# Mutating a nanobody against an Hsp90 activator

The target is the heat shock protein Hsp90 activator from Acidomonas methanolica.

Target sequence: MHERSATILIKAPHTVVWDALTSPSQIERYFFGTKLTTDWLIDSPMTFRGDYQGKTYEDRGTVLTFDPPTGLSYSYWSSFSGTEDLPATRLIIRYVLERFLHELNR

Starting nanobody, numbered sequentially along the chain: QVQLVESGGGLVQPGGSLRLSCAASGFTFIFAAMNWYRQVPGQGLEWVTSIPLFRPPLYADSVKGRFTVSRDNPKSTVSLQMNSLKPEDTGVYYCMAEDGFLGPTKHWGQGTQVTVSS

In silico complex, binder last:
């Protein structure tokens, strides 16, 4: 299994960053019109629906952790991946918000 | 401070290859759509390619099949592999980031020169 991580410093209040990561209207704004549907409950499904180059798509996820306002994770399958949607073909996406820079390497 | 630094340009013969790189810092790279533009002598800026997060790259018709864009999100870098280069590809190549995460902004690099000549 391969794990990759990155750390960036964002000059904004952490509540603004949290809203940008979790709000369907914010995601639609910066993520190519993608409509996120989720209740952010653990183990509940997520859908990311929209249009790309004139064709509709639906990417899928499952909420894994949700610890507002500091952390969340979900599984993610992209309909653009060329794979079937199975647990083994999903990515795990994790966000951690800290007030001080913390670097994680593997 | 936002920085986009292009590298990898140079002089190459027709039919040759170059690989451009763009190193990014100071903004939310992972949420940005990354773009390559070029300034061809005697013309305005021309869009070359885009690579958004989790979406297939898009290419201008003039470069399809010859150019391949990729991104490395952990390293905050974008690469442009240019094969089968033609004299018409000569120009200054700019990396541009469309960072919409906290508000719409565009960030431009200073460019790298590509010259295709015998």
């Amino acid at each position: 299994m391969h794990e990759r991580s990155a750390t960036i410093l964002i000059k904004a209040p952490h509540t603004v960053v949290w809203d940008a990561l979790t709000s369907p209207s914010q995601i639609e704004r910066y993520f190519f019109g993608t409509k996120l549907t989720t209740d952010w409950l653990i183990d509940s499904p997520m859908t990311f629906r929209g249009d790309y180059q004139g064709k509709t798509y639906e990417d899928r996820g499952t909420v894994l952790t949700f610890d507002p306002p500091t952390g969340l994770s979900y599984s993610y399958w992209s309909s653009f991946s060329g794979t079937e949607d199975l647990p083994a073909t999903r990515l795990i996406i994790r966000y951690v918000l800290e007030r001080f820079l913390h670097e994680l390497n593997r | 401070q936002v920085q986009l630094v292009e590298s990898g340009g140079g002089l190459v013969q027709p039919g040759g290859s170059l690989r451009l790189s763009c190193a990014a810092s100071g903004f939310t790279f992972i949420f940005a759509a990354m773009n390559w533009y070029r300034q061809v002598p005697g013309q305005g800026l021309e869009w070359v390619t885009s690579i958004p997060l989790f979406r297939p790259p898009l290419y201008a018709d003039s470069v399809k099949g010859r150019f391949t864009v990729s991104r490395d999100n952990p390293k905050s870098t974008v690469s442009l592999q240019m094969n089968s280069l033609k004299p018409e590809d000569t120009g200054v190549y700019y990396c541009m980031a469309e960072d919409g995460f906290l508000g719409p902004t565009k960030h431009w690099g200073q460019g790298t020169q590509v010259t295709v000549s015998s």

Every structure and outcome here comes from computation, and none has been measured in an experiment.

## Design 1: P56L

Here P56L, in the binder's CDR2, is examined. Predicted binding is greatly diminished by it. P56 rests against target Y52 and F80 and makes a backbone hydrogen bond with Y52. With leucine, the binder has no reliable placement on the target. Proline's ring restricts the backbone, so it may hold the loop in a shape that fits these aromatic residues. The starting sequence remains the working design.

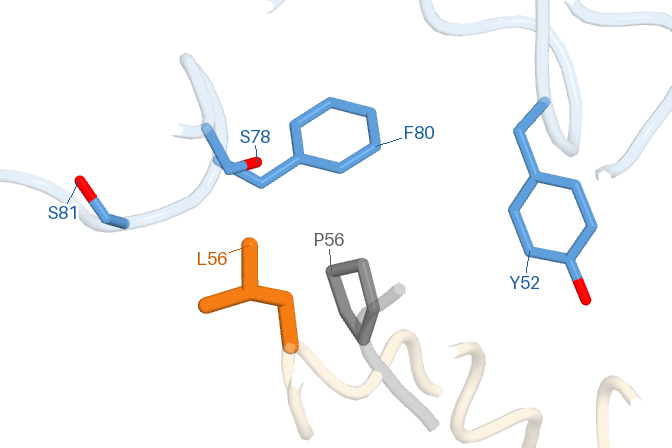
P56L beside target Y52, S78, F80 and S81, with the old side chain in gray, the new one in orange and target residues in blue. In every panel, a dashed line is a polar contact in that particular model; the text counts only contacts that most of the models share.

## Design 2: R55E

Computationally, the binder carrying R55E in CDR2 binds far less favorably than the working design. R55 forms a salt bridge with target D59, hydrogen bonds to target T34 and Y57, and lies against target Y52, Y57 and F80. The glutamate variant cannot be docked with confidence. Its shorter, negative side chain would give up the salt bridge and probably be repelled by D59. R55 stays.

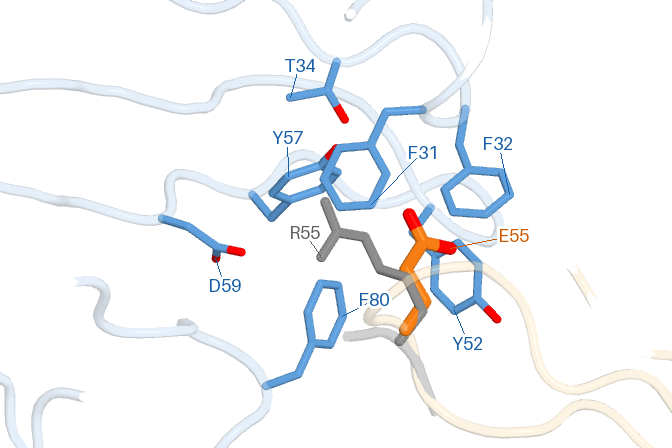
R55E laid onto the earlier pose, with target F31, F32, T34, Y52, Y57, D59 and F80.

## Design 3: R55Y and P56Y

The prediction for R55Y with P56Y is impaired binding. The original pair covers target Y52 and F80 and ties CDR2 to target D59, while the double mutant has no dependable pose. Tyrosines might seem suited to an aromatic patch, but they supply neither arginine's charge nor proline's rigidity. Either loss could be responsible, and neither mutation is kept.

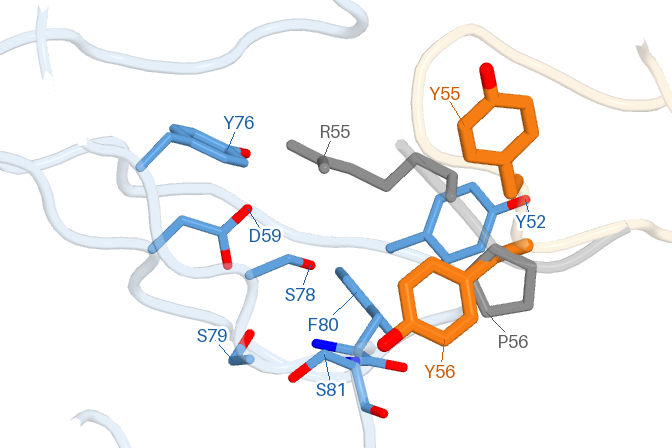
R55Y and P56Y laid onto the earlier pose, with target Y52, D59, Y76, S78, S79, F80 and S81.

## Design 4: F54I

F54I, in CDR2, weakens predicted binding. F54 sits against Y76, L91 and I93 on the target's strands, and with isoleucine the binding geometry becomes uncertain. Both side chains are hydrophobic, so shape is the likelier issue: a short, branched group may not fill the space that a flat ring does. F54 is retained.

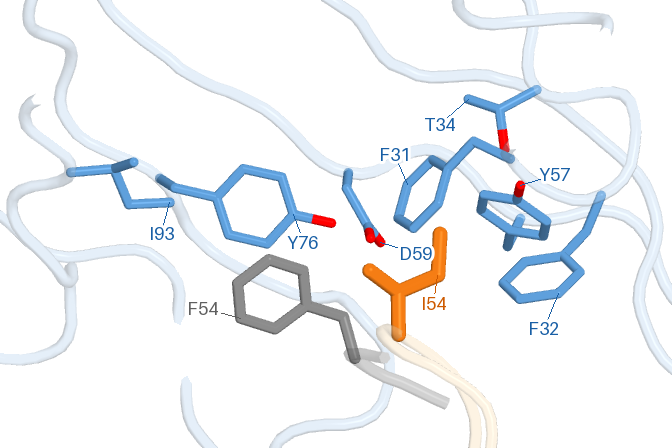
F54I laid onto the earlier pose, with target F31, F32, T34, Y57, D59, Y76 and I93.

## Design 5: F54W and P56V

Here F54W and P56V are examined together. Modelled binding is diminished by them. No trustworthy arrangement replaces the contacts of F54 with target Y76, L91 and I93, or of P56 with target Y52 and F80. Tryptophan may be too bulky, and valine may loosen the loop, but this design cannot separate the two effects. Both are dropped.

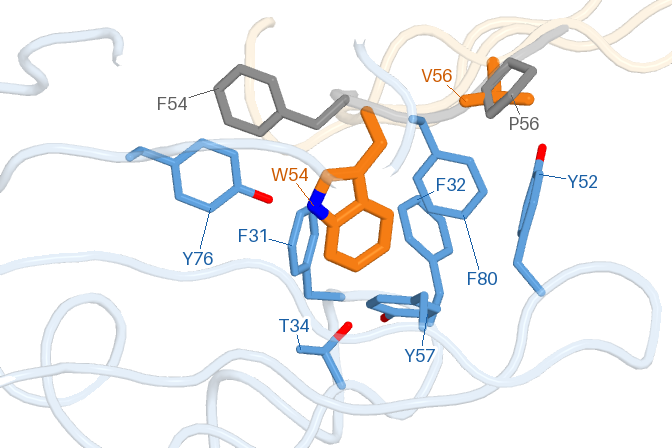
F54W and P56V laid onto the earlier pose, with target F31, F32, T34, Y52, Y57, Y76 and F80.

## Design 6: A33L

Computationally, the binder carrying A33L in CDR1 binds more favorably than the working design. Alanine touches F32 in a target loop, and leucine keeps that same partner. The larger hydrophobic side chain probably covers the ring more fully than a lone methyl group can. A33L enters the working design.

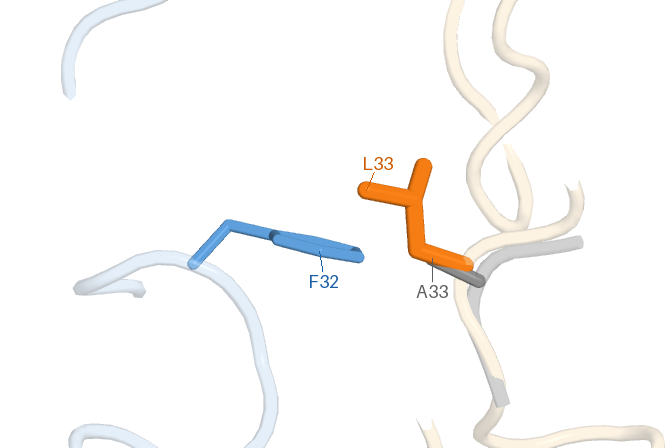
A33L beside target F32.

## Design 7: F101Y

The prediction for F101Y, in CDR3, is severely impaired binding. F101 nestles among the target's helical residues V17, A20, L21 and Y30, and forms a backbone hydrogen bond with target R29. Tyrosine adds only a hydroxyl, yet the complex is no longer confidently predicted. A snug, largely nonpolar pocket may offer that group neither room nor a hydrogen-bond partner. F101 stays.

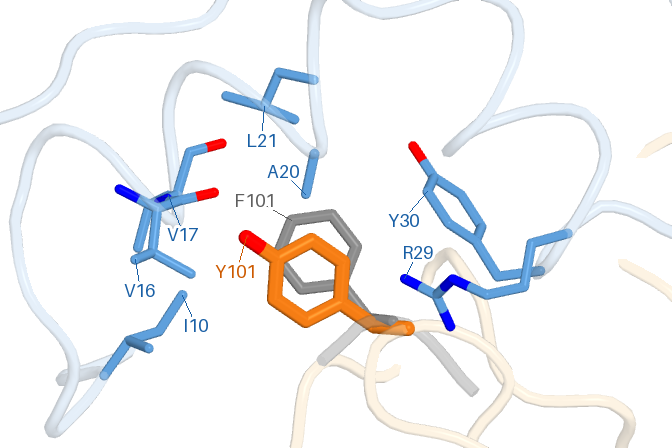
F101Y laid onto the earlier pose, with target I10, V16, V17, A20, L21, R29 and Y30.

## Design 8: F54M and F101L

F54M with F101L sharply weakens predicted binding. In the working design, F54 contacts target Y76, L91 and I93 and has a backbone hydrogen bond with target S78, while F101 occupies the helical pocket. Without the two rings, the binder finds no convincing position. Methionine and leucine preserve hydrophobicity, which suggests that this property alone is insufficient at one or both sites. The pair is discarded.

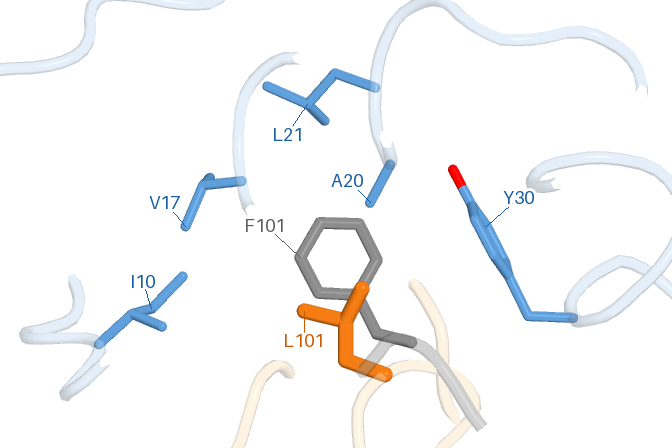
F101L laid onto the earlier pose, with target I10, V17, A20, L21 and Y30.

## Design 9: P56L and F101A

Here P56L is examined alongside F101A. Predicted binding is greatly diminished by the pair. The mutations remove the proline beside target Y52 and F80 and the ring beside target V17, A20, L21 and Y30, and the pose becomes unreliable. Alanine would probably leave the pocket mostly empty. However, P56L already causes a large loss alone, so little can be concluded about F101A. Neither is carried forward.

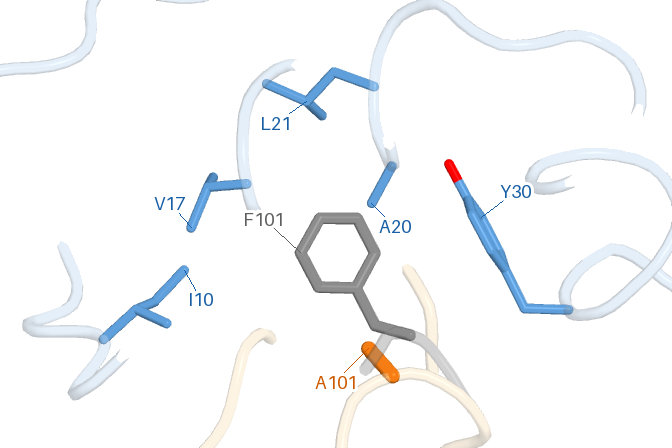
F101A laid onto the earlier pose, with target I10, V17, A20, L21 and Y30.

## Design 10: F101M

Computationally, the binder carrying F101M binds far less favorably than the working design. F101's contacts with target V17, A20, L21, R29 and Y30 give way to an uncertain placement. Methionine is nonpolar, but it is flexible and lacks a broad, flat face. Together with the tyrosine result, this suggests that the pocket selects for both the shape and the nonpolar character of phenylalanine, which remains in place.

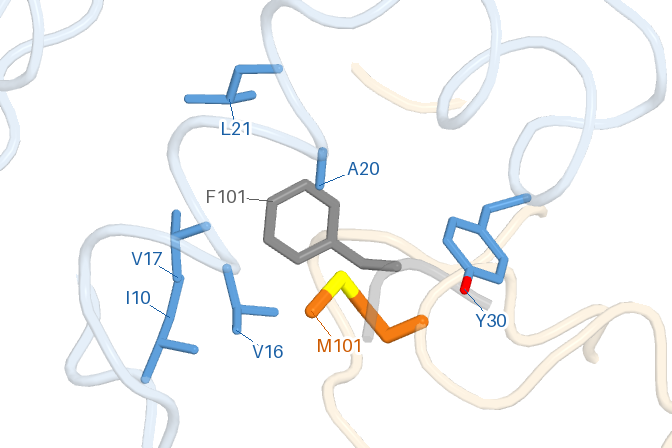
F101M beside target I10, V16, V17, A20, L21 and Y30.

## Design 11: P57L

The prediction for P57L, in CDR2, is severely impaired binding. P57 only grazes target Y52, yet the leucine variant cannot be positioned with confidence. So light a contact does not explain the loss. More plausibly, P57 helps shape the loop that presents binder F54, R55 and P56. The working design is unchanged.

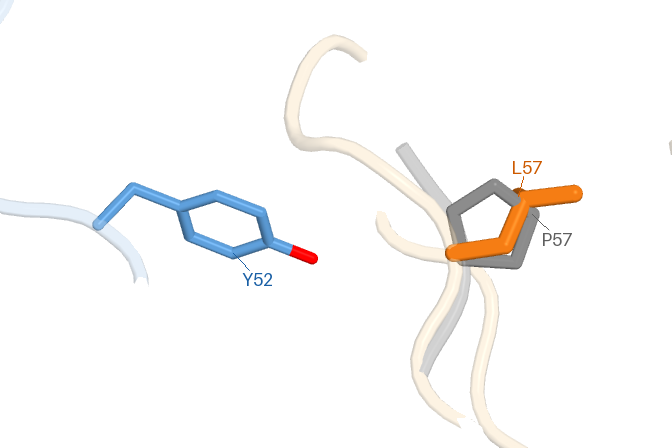
P57L laid onto the earlier pose, with target Y52.

## Design 12: P57R

P57R sharply weakens predicted binding. Proline's light touch on target Y52 disappears, and arginine finds no lasting partner. Further along the loop, binder F54 loses its contact with target L91 and its backbone hydrogen bond with target S78, while gaining contact with target F31. These indirect changes, along with the leucine result, support the idea that P57 sets the shape of CDR2. It is kept.

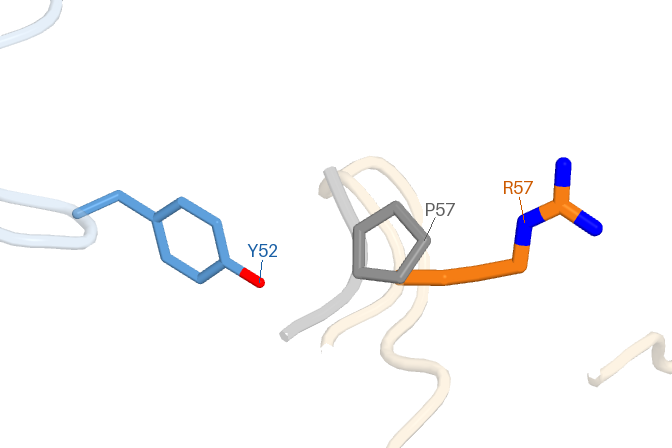
P57R beside target Y52.

## Design 13: P52K

Here P52K, in CDR2, is examined. Predicted binding is enhanced by it. Lysine contacts target F32 and Y52, as proline does, and binder F31 gains a contact with target F31. Lysine's long hydrocarbon stem can lie along aromatic rings, and the change may also let CDR1 settle closer. No salt bridge appears, so there is little reason to credit the charge. P52K joins A33L in the working design.

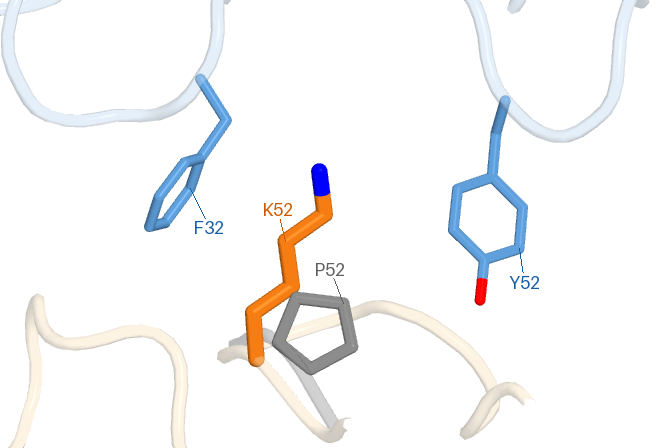
P52K beside target F32 and Y52.

## Design 14: T28I and L53P

Computationally, the binder carrying T28I and L53P binds more favorably than the working design. In CDR1, T28 touches target I10, whereas I28 meets target I8, pairing two nonpolar side chains. In CDR2, L53 touches target F31, whereas P53 reaches both F31 and F32 and may stiffen the loop.

Other contacts shift as well. Binder F54 trades target I93 for target F31, binder L58 loses its packing against target Y52, and framework residue D72 loses its salt bridge with target R4. The better hydrophobic fit may outweigh these losses, though neither mutation can be credited alone. Both are carried forward.

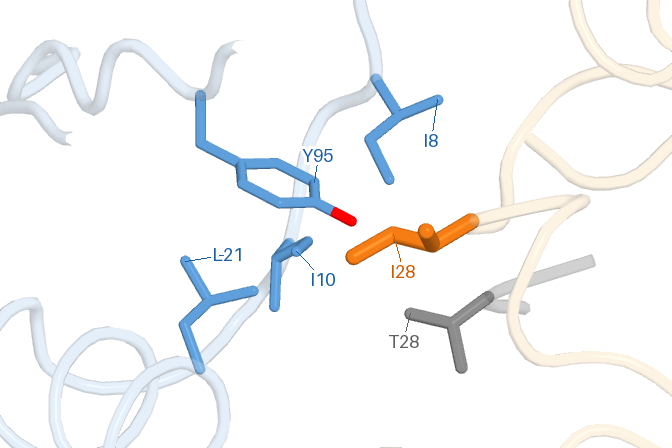
T28I beside target I8, I10, L21 and Y95.

## Design 15: G100K and G103E

The prediction for G100K with G103E, both in CDR3, is improved binding. K100 preserves glycine's backbone hydrogen bond with target R29 and adds side-chain contact with target Y30. G103 only brushes R29, and E103 has no consistent target partner, so a salt bridge cannot be claimed. The added packing is a plausible explanation, but replacing glycines could also steady the loop, and the two mutations are not tested separately. Both enter the working design.

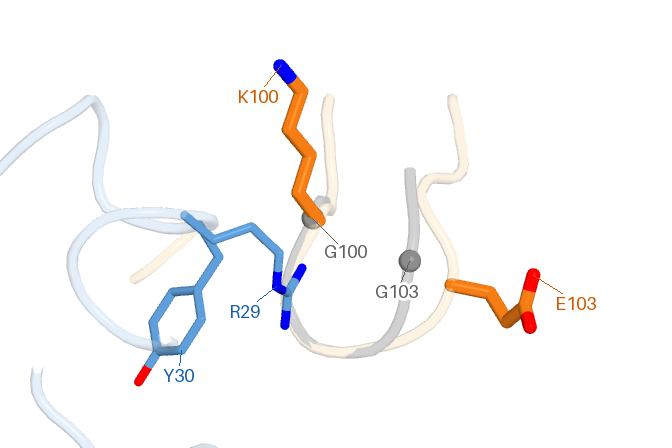
G100K and G103E with target R29 and Y30.

## Design 16: L58T

L58T, in CDR2, has no appreciable effect on predicted binding. Leucine rests against target Q53, while the smaller, more polar threonine only skims target Y52 and Q53. Giving up this packing costs little, which suggests that it is peripheral to the interface. With nothing gained, the working design keeps L58.

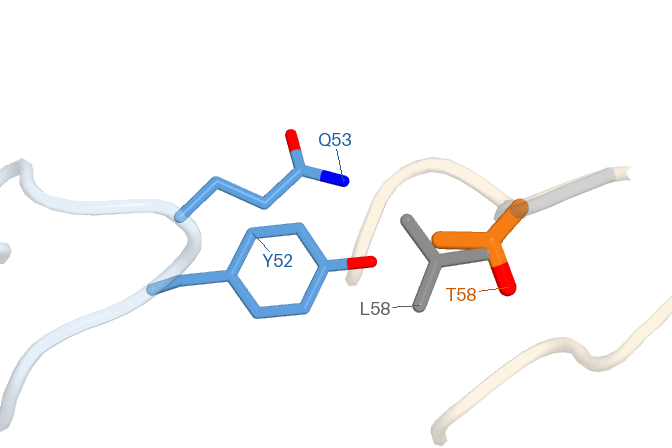
L58T beside target Y52 and Q53.

## Design 17: P53D

Here P53D, in CDR2, is examined. Modelled binding is diminished by it. P53 lies against target F31 and F32, whereas aspartate makes no persistent contact. Leucine and proline both engage this patch, so the likely problem is placing a charged, water-seeking group beside nonpolar rings. P53 is retained.

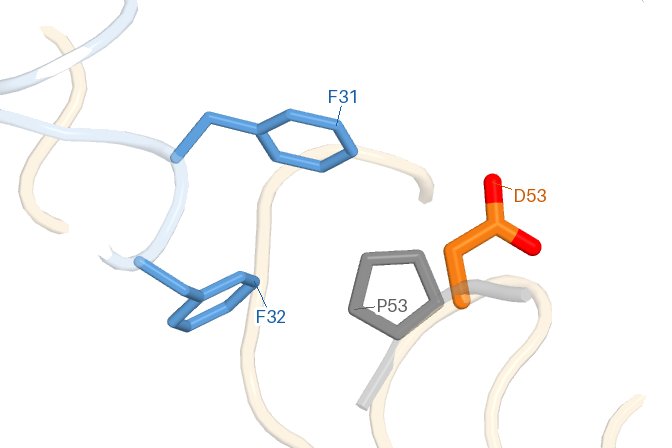
P53D beside target F31 and F32.

## The best design and what the target favors

Design 15 is the best overall, carrying T28I, A33L, P52K, L53P, G100K and G103E. Its interface is modelled with confidence, and it is predicted to bind far better than the starting nanobody.

Final sequence: QVQLVESGGGLVQPGGSLRLSCAASGFIFIFALMNWYRQVPGQGLEWVTSIKPFRPPLYADSVKGRFTVSRDNPKSTVSLQMNSLKPEDTGVYYCMAEDKFLEPTKHWGQGTQVTVSS

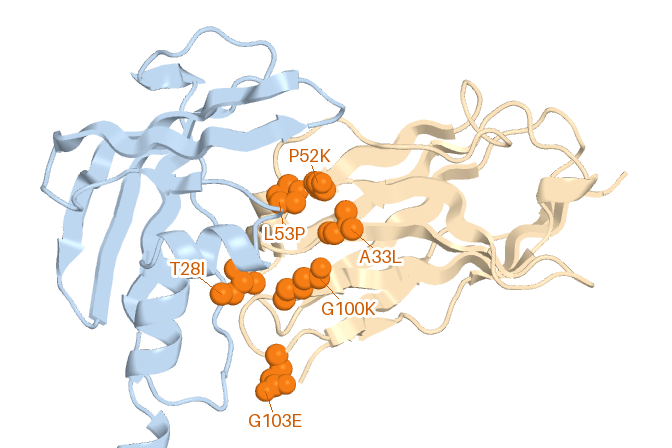
The whole final complex, with the target in pale blue, the binder in pale orange and side chains that differ from the start as orange spheres.

The predictions favor a binder anchored by two phenylalanines and an arginine. Binder F101 fills the helical pocket of target V17, A20, L21 and Y30, where tyrosine and methionine are both very costly. Binder F54 lies against target F31, Y76 and L91, and every design replacing it fares worse. Binder R55 brings a positive charge to target D59 and a long side chain to the surrounding aromatic residues. Prolines at binder positions 56 and 57 are also favored, probably because they shape CDR2.

Around these anchors, the predictions favor hydrocarbon contact with the target's nonpolar surface. Binder L33, K52 and P53 gather around target F32, and binder F31 meets target L21, Y30, F31 and Y95. Binder I28, I30 and K100 reach target I8, I93 and Y30, respectively. The support for I28, P53 and K100 comes from paired mutations, so their individual contributions are less certain. Position 58 tolerates a smaller, polar residue.

The predictions argue against acidic residues at binder positions 53 and 55, against replacing either anchoring phenylalanine even with something similar, and against treating P57 as expendable because it makes so little contact.